# Binder contacts along a strand of a bacterial nucleoside deaminase

An exposed strand poses a mixed chemical problem: its backbone needs hydrogen-bond partners, its nonpolar side chains need cover, and the acids and arginines around it demand opposite charges. Here the target was a bacterial nucleoside deaminase and the binder an 89-residue minibinder. Every structure and ranking was a computational prediction, not an assay result.

Target sequence: MRLAIKQARQNTHYPFGAVIVHEESGRVLAEGVNDIGAIPFLHGEMAAIQNYCQRHGNRGFGETTLYTTAEPCPMCMSAIMWSGIPRVVWGTSINGLIRTGYNQILIPAERVARSSTFYRPLMLTGGVLEEETDALFLKADPPDRKSRHKDG

Starting binder: LREFKSILRALRLSVANPKIKSSTLLTPDELIAIFEDAAKNPEYAEIASALLDAVKEVKAEVEASGEDDEDKIDKALMKAMKKRVLALQ

Here is the predicted structure of the unmutated complex.
Amino acid sequence: MRLAIKQARQNTHYPFGAVIVHEESGRVLAEGVNDIGAIPFLHGEMAAIQNYCQRHGNRGFGETTLYTTAEPCPMCMSAIMWSGIPRVVWGTSINGLIRTGYNQILIPAERVARSSTFYRPLMLTGGVLEEETDALFLKADPPDRKSRHKDG
Amino acid sequence: LREFKSILRALRLSVANPKIKSSTLLTPDELIAIFEDAAKNPEYAEIASALLDAVKEVKAEVEASGEDDEDKIDKALMKAMKKRVLALQ
């Protein structure tokens, strides 16, 4: 988890960072950080999966764990599912992100995982280092908050 | 054994910190197979056997009630397994 937080600090407005780790050895296989300014859907998880495929090809995902600073949105969770990553660990929940001022699609990662004919995750685990990840999102100044502030 | 260690780690984290929530989409039968294999290893035999018993109890309840809601079944499995981890700490 701390490596995902390190990646997230590279983006002061959208501190969504992710790492893909070989479960048995603990080796970091890929890293990613949100870059929605460059590509509108390039969330930290998406960047990490893309980086993994570039370095290692579309293979070996079954032996990995994806660590991310926030609960994957339905898009990222779907990408994780298609990749076959069986273990996902996150900090701040989707509801936690809403409370800190981020726009979110209100579908929990667990519900997305249950809505497939094929994905059999070993473990989905949230709330890991949640106090640290919540602090990242509270310190950020996303454009989403300006929309809410204007309405109030 | 690798799967067992991953499950055990998640359970121990959830017991140690109630804010940590874990879930699995593995069926009771899949969990039983993992825990039976792990029980053959003397290092894990006690905790694996306790978890196996917990899963078997939930499986029996599900079969008797006809419950088919995967979310409810997962919550029952996690609750029962966490109780066994806590009892052995």

Each trial edited the running best, initially the starting binder, and was compared with it. Edited residues belong to the binder, and the partners they touched to the target.

## The paired strand and its flanks

Trial 1 changed serine 23 to alanine and glutamate 70 to aspartate. Ser23 had paired with the target's Leu124 backbone, while Glu70 grazed Arg114. The rank was essentially unchanged. Both contacts persisted, as expected for pairing that needs no side chain.

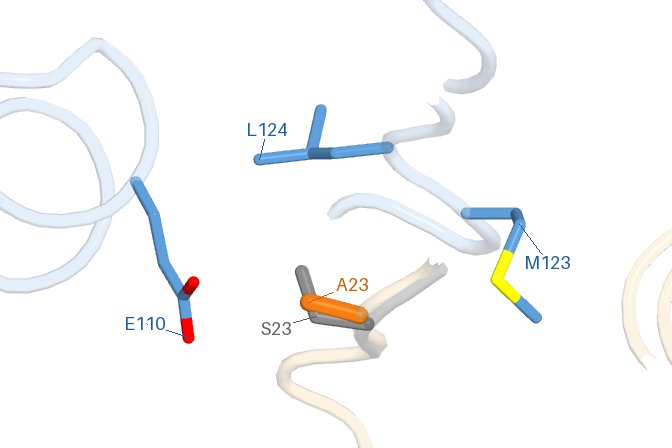
Serine 23 to alanine near target Met123 and Leu124, with the old side chain gray, the new orange and target residues blue. These views use one predicted model apiece and draw its polar contacts as dashes; the discussion ignores those that don't recur across predictions.

Trial 2 changed serine 22 to threonine and aspartate 74 to lysine, which had respectively hydrogen-bonded to Thr125 and formed a salt bridge with Arg114. The design ranked about level. Thr22 kept the bond and added packing; Lys74 bridged to Glu110 but faced Arg114, probably exchanging one repulsion for another.

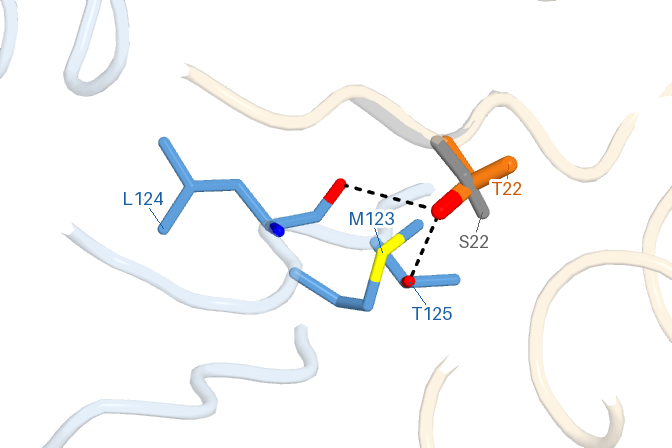
Serine 22 to threonine beside target Met123 and Thr125.

Trial 3 changed arginine 9 to proline, serine 22 to leucine and threonine 24 to tyrosine. Their partners had been the target's Glu23, Thr125 and Leu122 backbone, respectively. It ranked worse, with no reliable placement. Proline may have disrupted the first helix, and both other edits removed small hydrogen-bonding side chains.

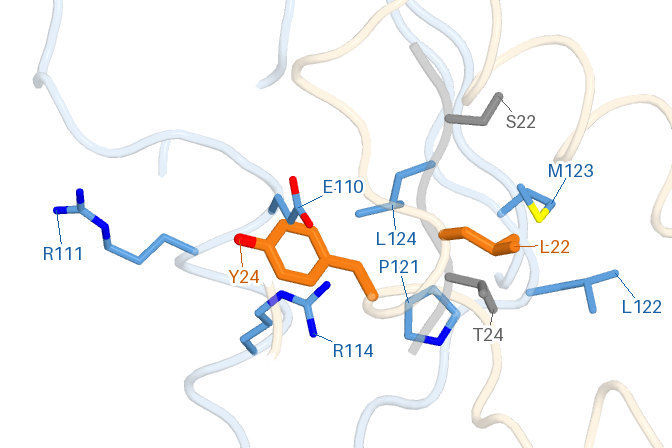
Threonine 24 to tyrosine and serine 22 to leucine, overlaid on the earlier pose near target Leu122 and Met123.

In trial 4, lysine 19 to arginine replaced a salt-bridge partner of Glu131, and serine 23 to tyrosine altered the residue paired with Leu124. The ranking hardly moved. Tyr23 kept the pairing and lay against Glu110 and Leu124, perhaps offsetting Arg19's merely glancing contacts.

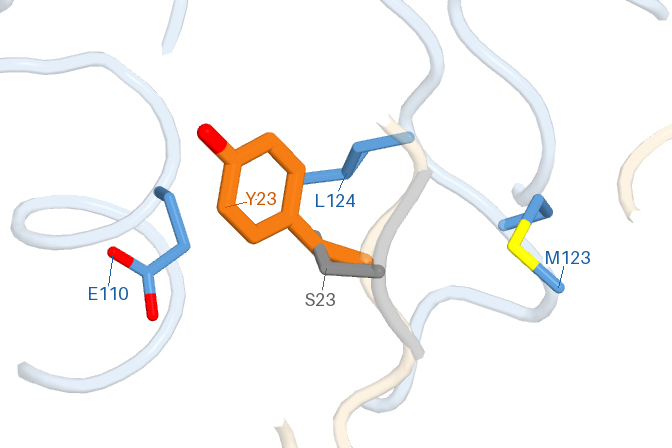
Serine 23 to tyrosine beside target Glu110 and Leu124.

Trial 5 changed arginine 2 to lysine, lysine 21 to leucine and aspartate 74 to serine. The originals had bridged to Glu24, paired with the Gly126 backbone and bridged to Arg114. Again the rank held. Lys2 found Glu63, Leu21 kept the pairing and Ser74 hydrogen-bonded to Arg114, so each role was plausibly still filled.

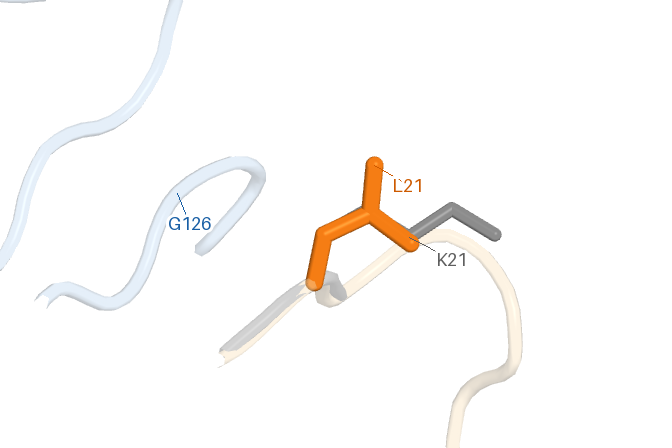
Lysine 21 to leucine opposite target Gly126.

Trial 6 changed lysine 19 to isoleucine and glutamate 30 to proline, whose predecessors had salt bridges to Glu131 and Arg120. This variant ranked lower and could not be placed with confidence. Losing those charges, or putting proline in the second helix, could explain it.

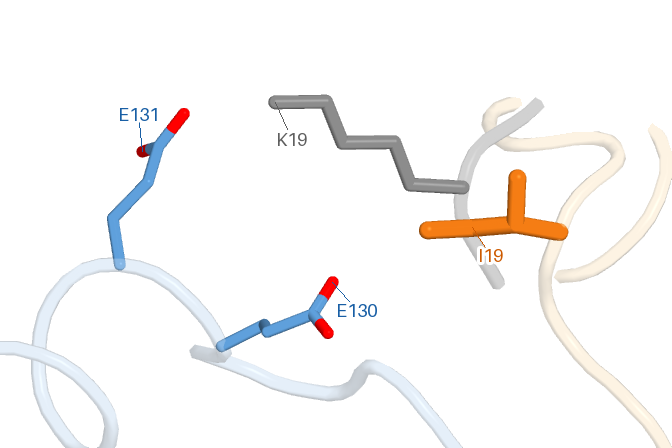
Lysine 19 to isoleucine, overlaid on the earlier pose near target Glu130 and Glu131.

## Around the target's Arg120 loop

Trial 7 changed leucine 26 to glutamine and aspartate 71 to glutamate. Leu26 had rested on Leu122, and Asp71 sat near the like-charged Glu110. The design ranked far higher and became the running best. Gln26 still covered Leu122 while hydrogen-bonding to the Arg120 backbone, and Glu71 reached Arg114. An amide probably suited the exposed backbone, although neither edit was tested alone.

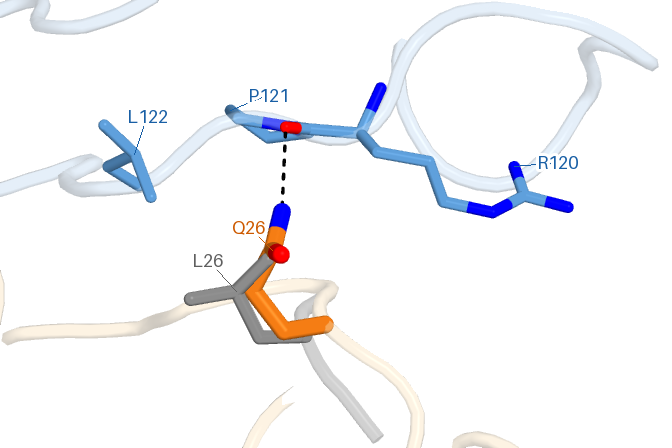
Leucine 26 to glutamine beside target Arg120, Pro121 and Leu122.

Trial 8 changed glutamate 3 to aspartate and leucine 25 to phenylalanine. Glu3 had touched Leu122, and Leu25 had nestled against Ala113, Arg114 and Pro121. The pair ranked higher and was carried forward. Asp3 added a salt bridge to Arg87, while Phe25 extended its packing to Arg120 and Leu124, suggesting that the ring filled this patch more completely.

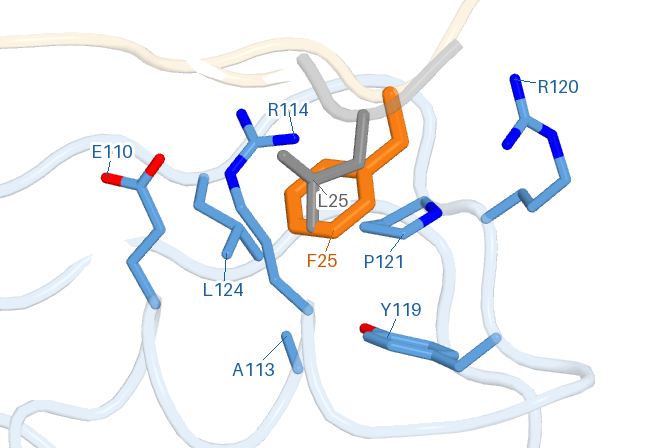
Leucine 25 to phenylalanine among target Ala113, Arg114, Pro121 and Leu124.

Trial 9 changed arginine 2 to serine, phenylalanine 25 to glycine and aspartate 74 to arginine. Arg2 had lain against the target's Glu23 and Glu24, Phe25 filled its patch, and Asp74 bridged to Arg114. The result ranked lower. Ser2 scarcely reached the target, Arg74 switched the bridge to Glu110, and Gly25 retained only a backbone bond. The emptied patch was a likely cost.

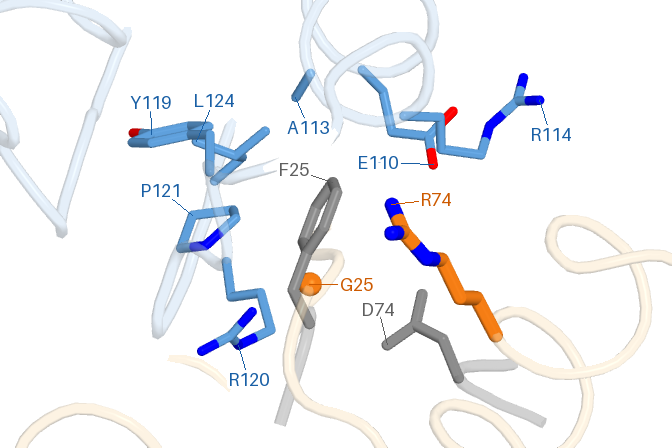
Phenylalanine 25 to glycine and aspartate 74 to arginine near target Glu110, Arg114 and Pro121.

Trial 10 changed isoleucine 20 to leucine and glutamine 26 to arginine. Ile20 had covered Val128; Gln26 had touched Leu122 and bonded to the Arg120 and Pro121 backbones. It ranked far worse. Most contacts survived, apart from the Pro121 bond and binder Ser22's packing with Met123, leaving the size of the drop unexplained.

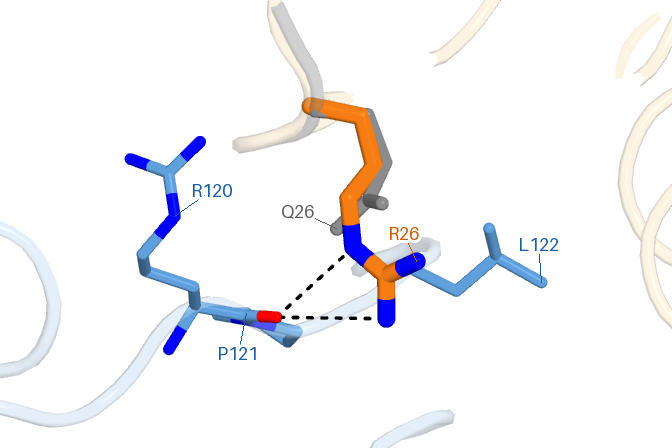
Glutamine 26 to arginine beside target Arg120, Pro121 and Leu122.

## The acidic borders and the Val128 side

Trial 11 changed arginine 2 to lysine, isoleucine 7 to valine and serine 23 to glutamate. Arg2 had met the target's Glu23 and Glu24, Ile7 covered Leu122 and Met123, and Ser23 now hydrogen-bonded to Glu110. The variant ranked worse. Lys2 bridged to Glu63 and Val7 kept its partners, but the new glutamate pressed against Glu110, a probable repulsion.

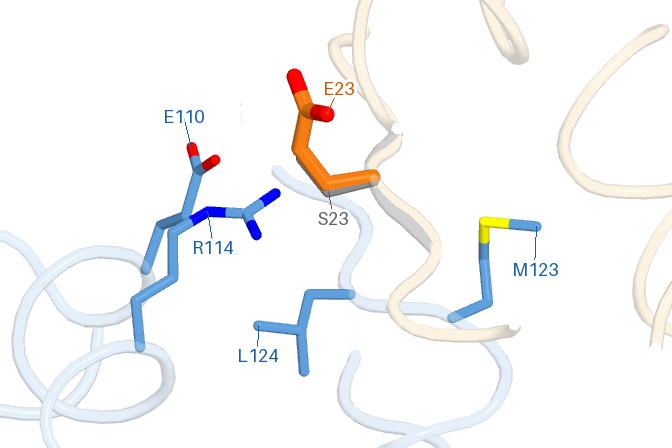
Serine 23 to glutamate near target Glu110 and Arg114.

Trial 12 combined lysine 19 to isoleucine with serine 23 to aspartate. Lys19 had only brushed Gly126, Gly127 and Glu130, while Ser23 bonded to Glu110 and Leu124. The design ranked far lower, without a dependable pose. Another acid near Glu110 may have hurt, though Ile19 had also appeared in an earlier unplaced variant.

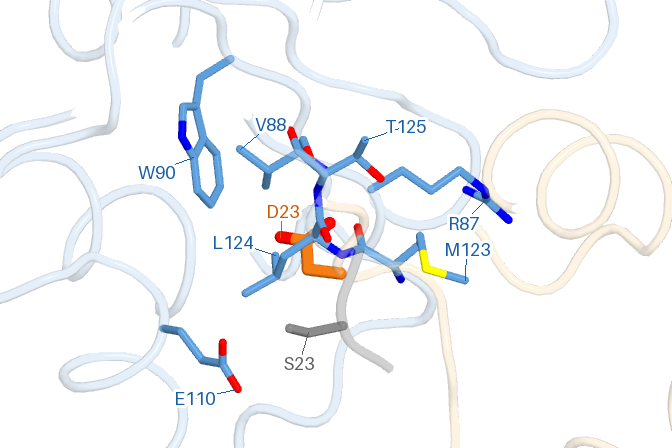
Serine 23 to aspartate, overlaid on the earlier pose near target Glu110 and Leu124.

Trial 13 changed arginine 2 to leucine and aspartate 74 to proline, at the contacts with the target's Glu23 and Glu24 and with Arg114. It ranked far worse. Both replacements still touched those partners, but the Arg114 salt bridge vanished and binder Glu71 lost its Arg114 contact. Proline may have distorted the fourth helix.

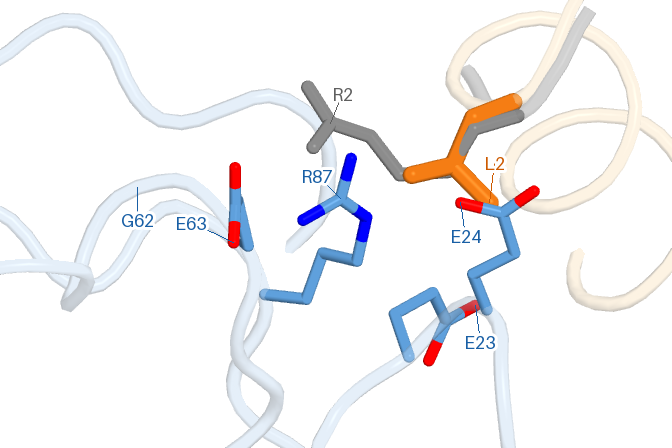
Arginine 2 to leucine near target Glu23, Glu24 and Arg87.

In trial 14, arginine 9 to methionine and isoleucine 20 to tyrosine replaced the partners of the target's Glu23 and Val128. The rank was far lower. Met9 made no lasting contact and Tyr20 met Gly127 instead, so the lost salt bridge or lost nonpolar packing could have been responsible.

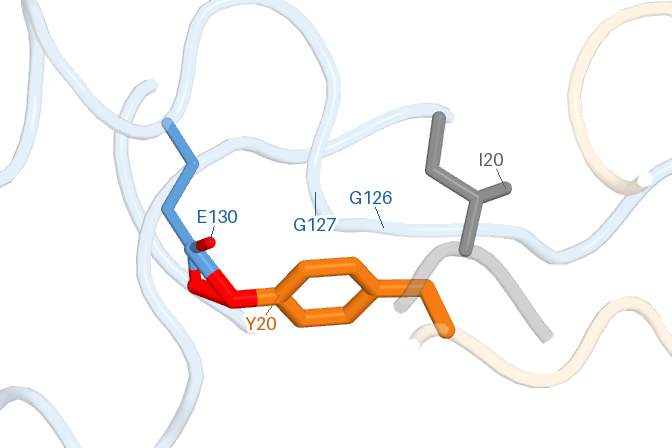
Isoleucine 20 to tyrosine near target Gly127, with the old binder overlaid on the new pose.

Trial 15 changed lysine 19 to arginine, serine 23 to glutamine and isoleucine 34 to methionine. Lys19 had skimmed Glu130, Ser23 bonded to Glu110 and Leu124, and Ile34 grazed Leu122. This design ranked better and became the running best. Arg19 bridged to Glu130, Gln23 kept the pairing and lay against Glu110, and Met34 remained peripheral. The bridge and uncharged packing plausibly helped, though Arg19 had brought no gain in trial 4, where that bridge was absent.

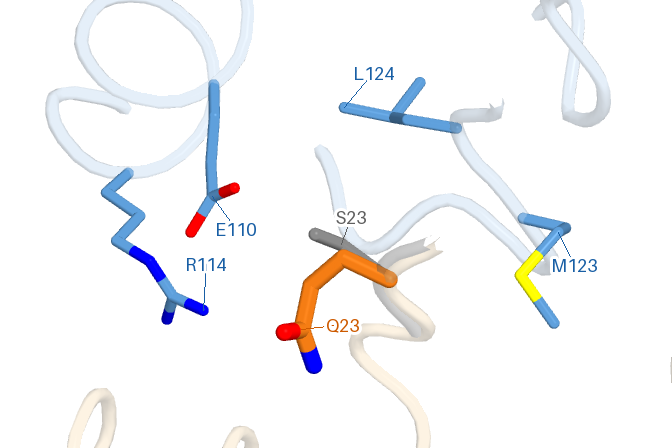
Serine 23 to glutamine beside target Glu110 and Leu124.

Trial 16 changed aspartate 3 to glutamate, isoleucine 20 to valine and glutamate 30 to asparagine. Asp3 and Glu30 had bridged to Arg87 and Arg120, and Ile20 covered Val128. It ranked far lower. Val20 still touched Val128, but both salt bridges disappeared, probably contributing to the decline.

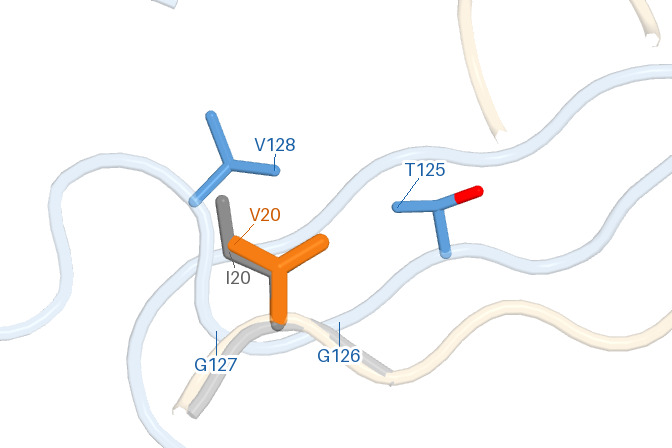
Isoleucine 20 to valine beside target Gly127 and Val128.

Trial 17 changed isoleucine 7 to leucine, isoleucine 20 to glutamate and glutamate 70 to aspartate. The isoleucines had covered Leu122, Met123 and Val128, while Glu70 brushed Arg114. The variant ranked far worse. Leu7 lost Leu122, Glu20 moved to Thr125 and Asp70 lost contact. Reduced nonpolar packing seemed the likelier cause, since Asp70 had been tolerated earlier.

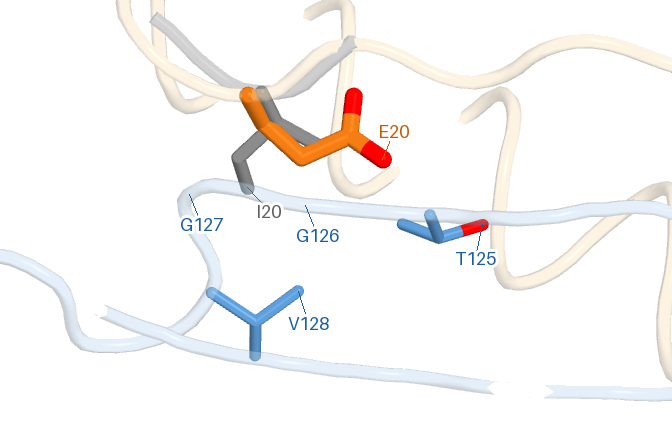
Isoleucine 20 to glutamate near target Thr125 and Val128.

## What the target favored

The overall best came from trial 15 and ranked far above the start, with a confidently predicted interface. It carried Asp3, Arg19, Gln23, Phe25, Gln26, Met34 and Glu71.

Final binder: LRDFKSILRALRLSVANPRIKSQTFQTPDELIAMFEDAAKNPEYAEIASALLDAVKEVKAEVEASGEDDEEKIDKALMKAMKKRVLALQ

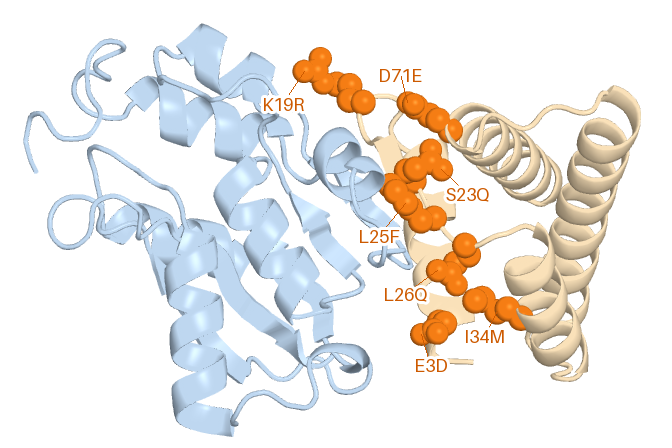
The final complex, with the target pale blue, the binder pale orange and side chains differing from the start as orange spheres.

The predictions favored backbone pairing of binder positions 21 and 23 with target Gly126 and Leu124, followed by an aromatic ring at 25 against Ala113, Arg114 and Pro121 and an amide at 26 for the Arg120 backbone. They favored isoleucine at 7, over Leu122 and Met123, and at 20, over Val128; every variant that replaced Ile20 ranked far lower, though always alongside other edits.

Around this core, the preferred design placed acids at binder positions 3 and 30 against target Arg87 and Arg120, and arginines at 9 and 19 against target Glu23 and Glu130. Binder position 74 tolerated aspartate, lysine or serine. The predictions disfavored variants with an acid at 23 beside target Glu110, isoleucine at 19, glycine at 25 or proline within the binder's helices.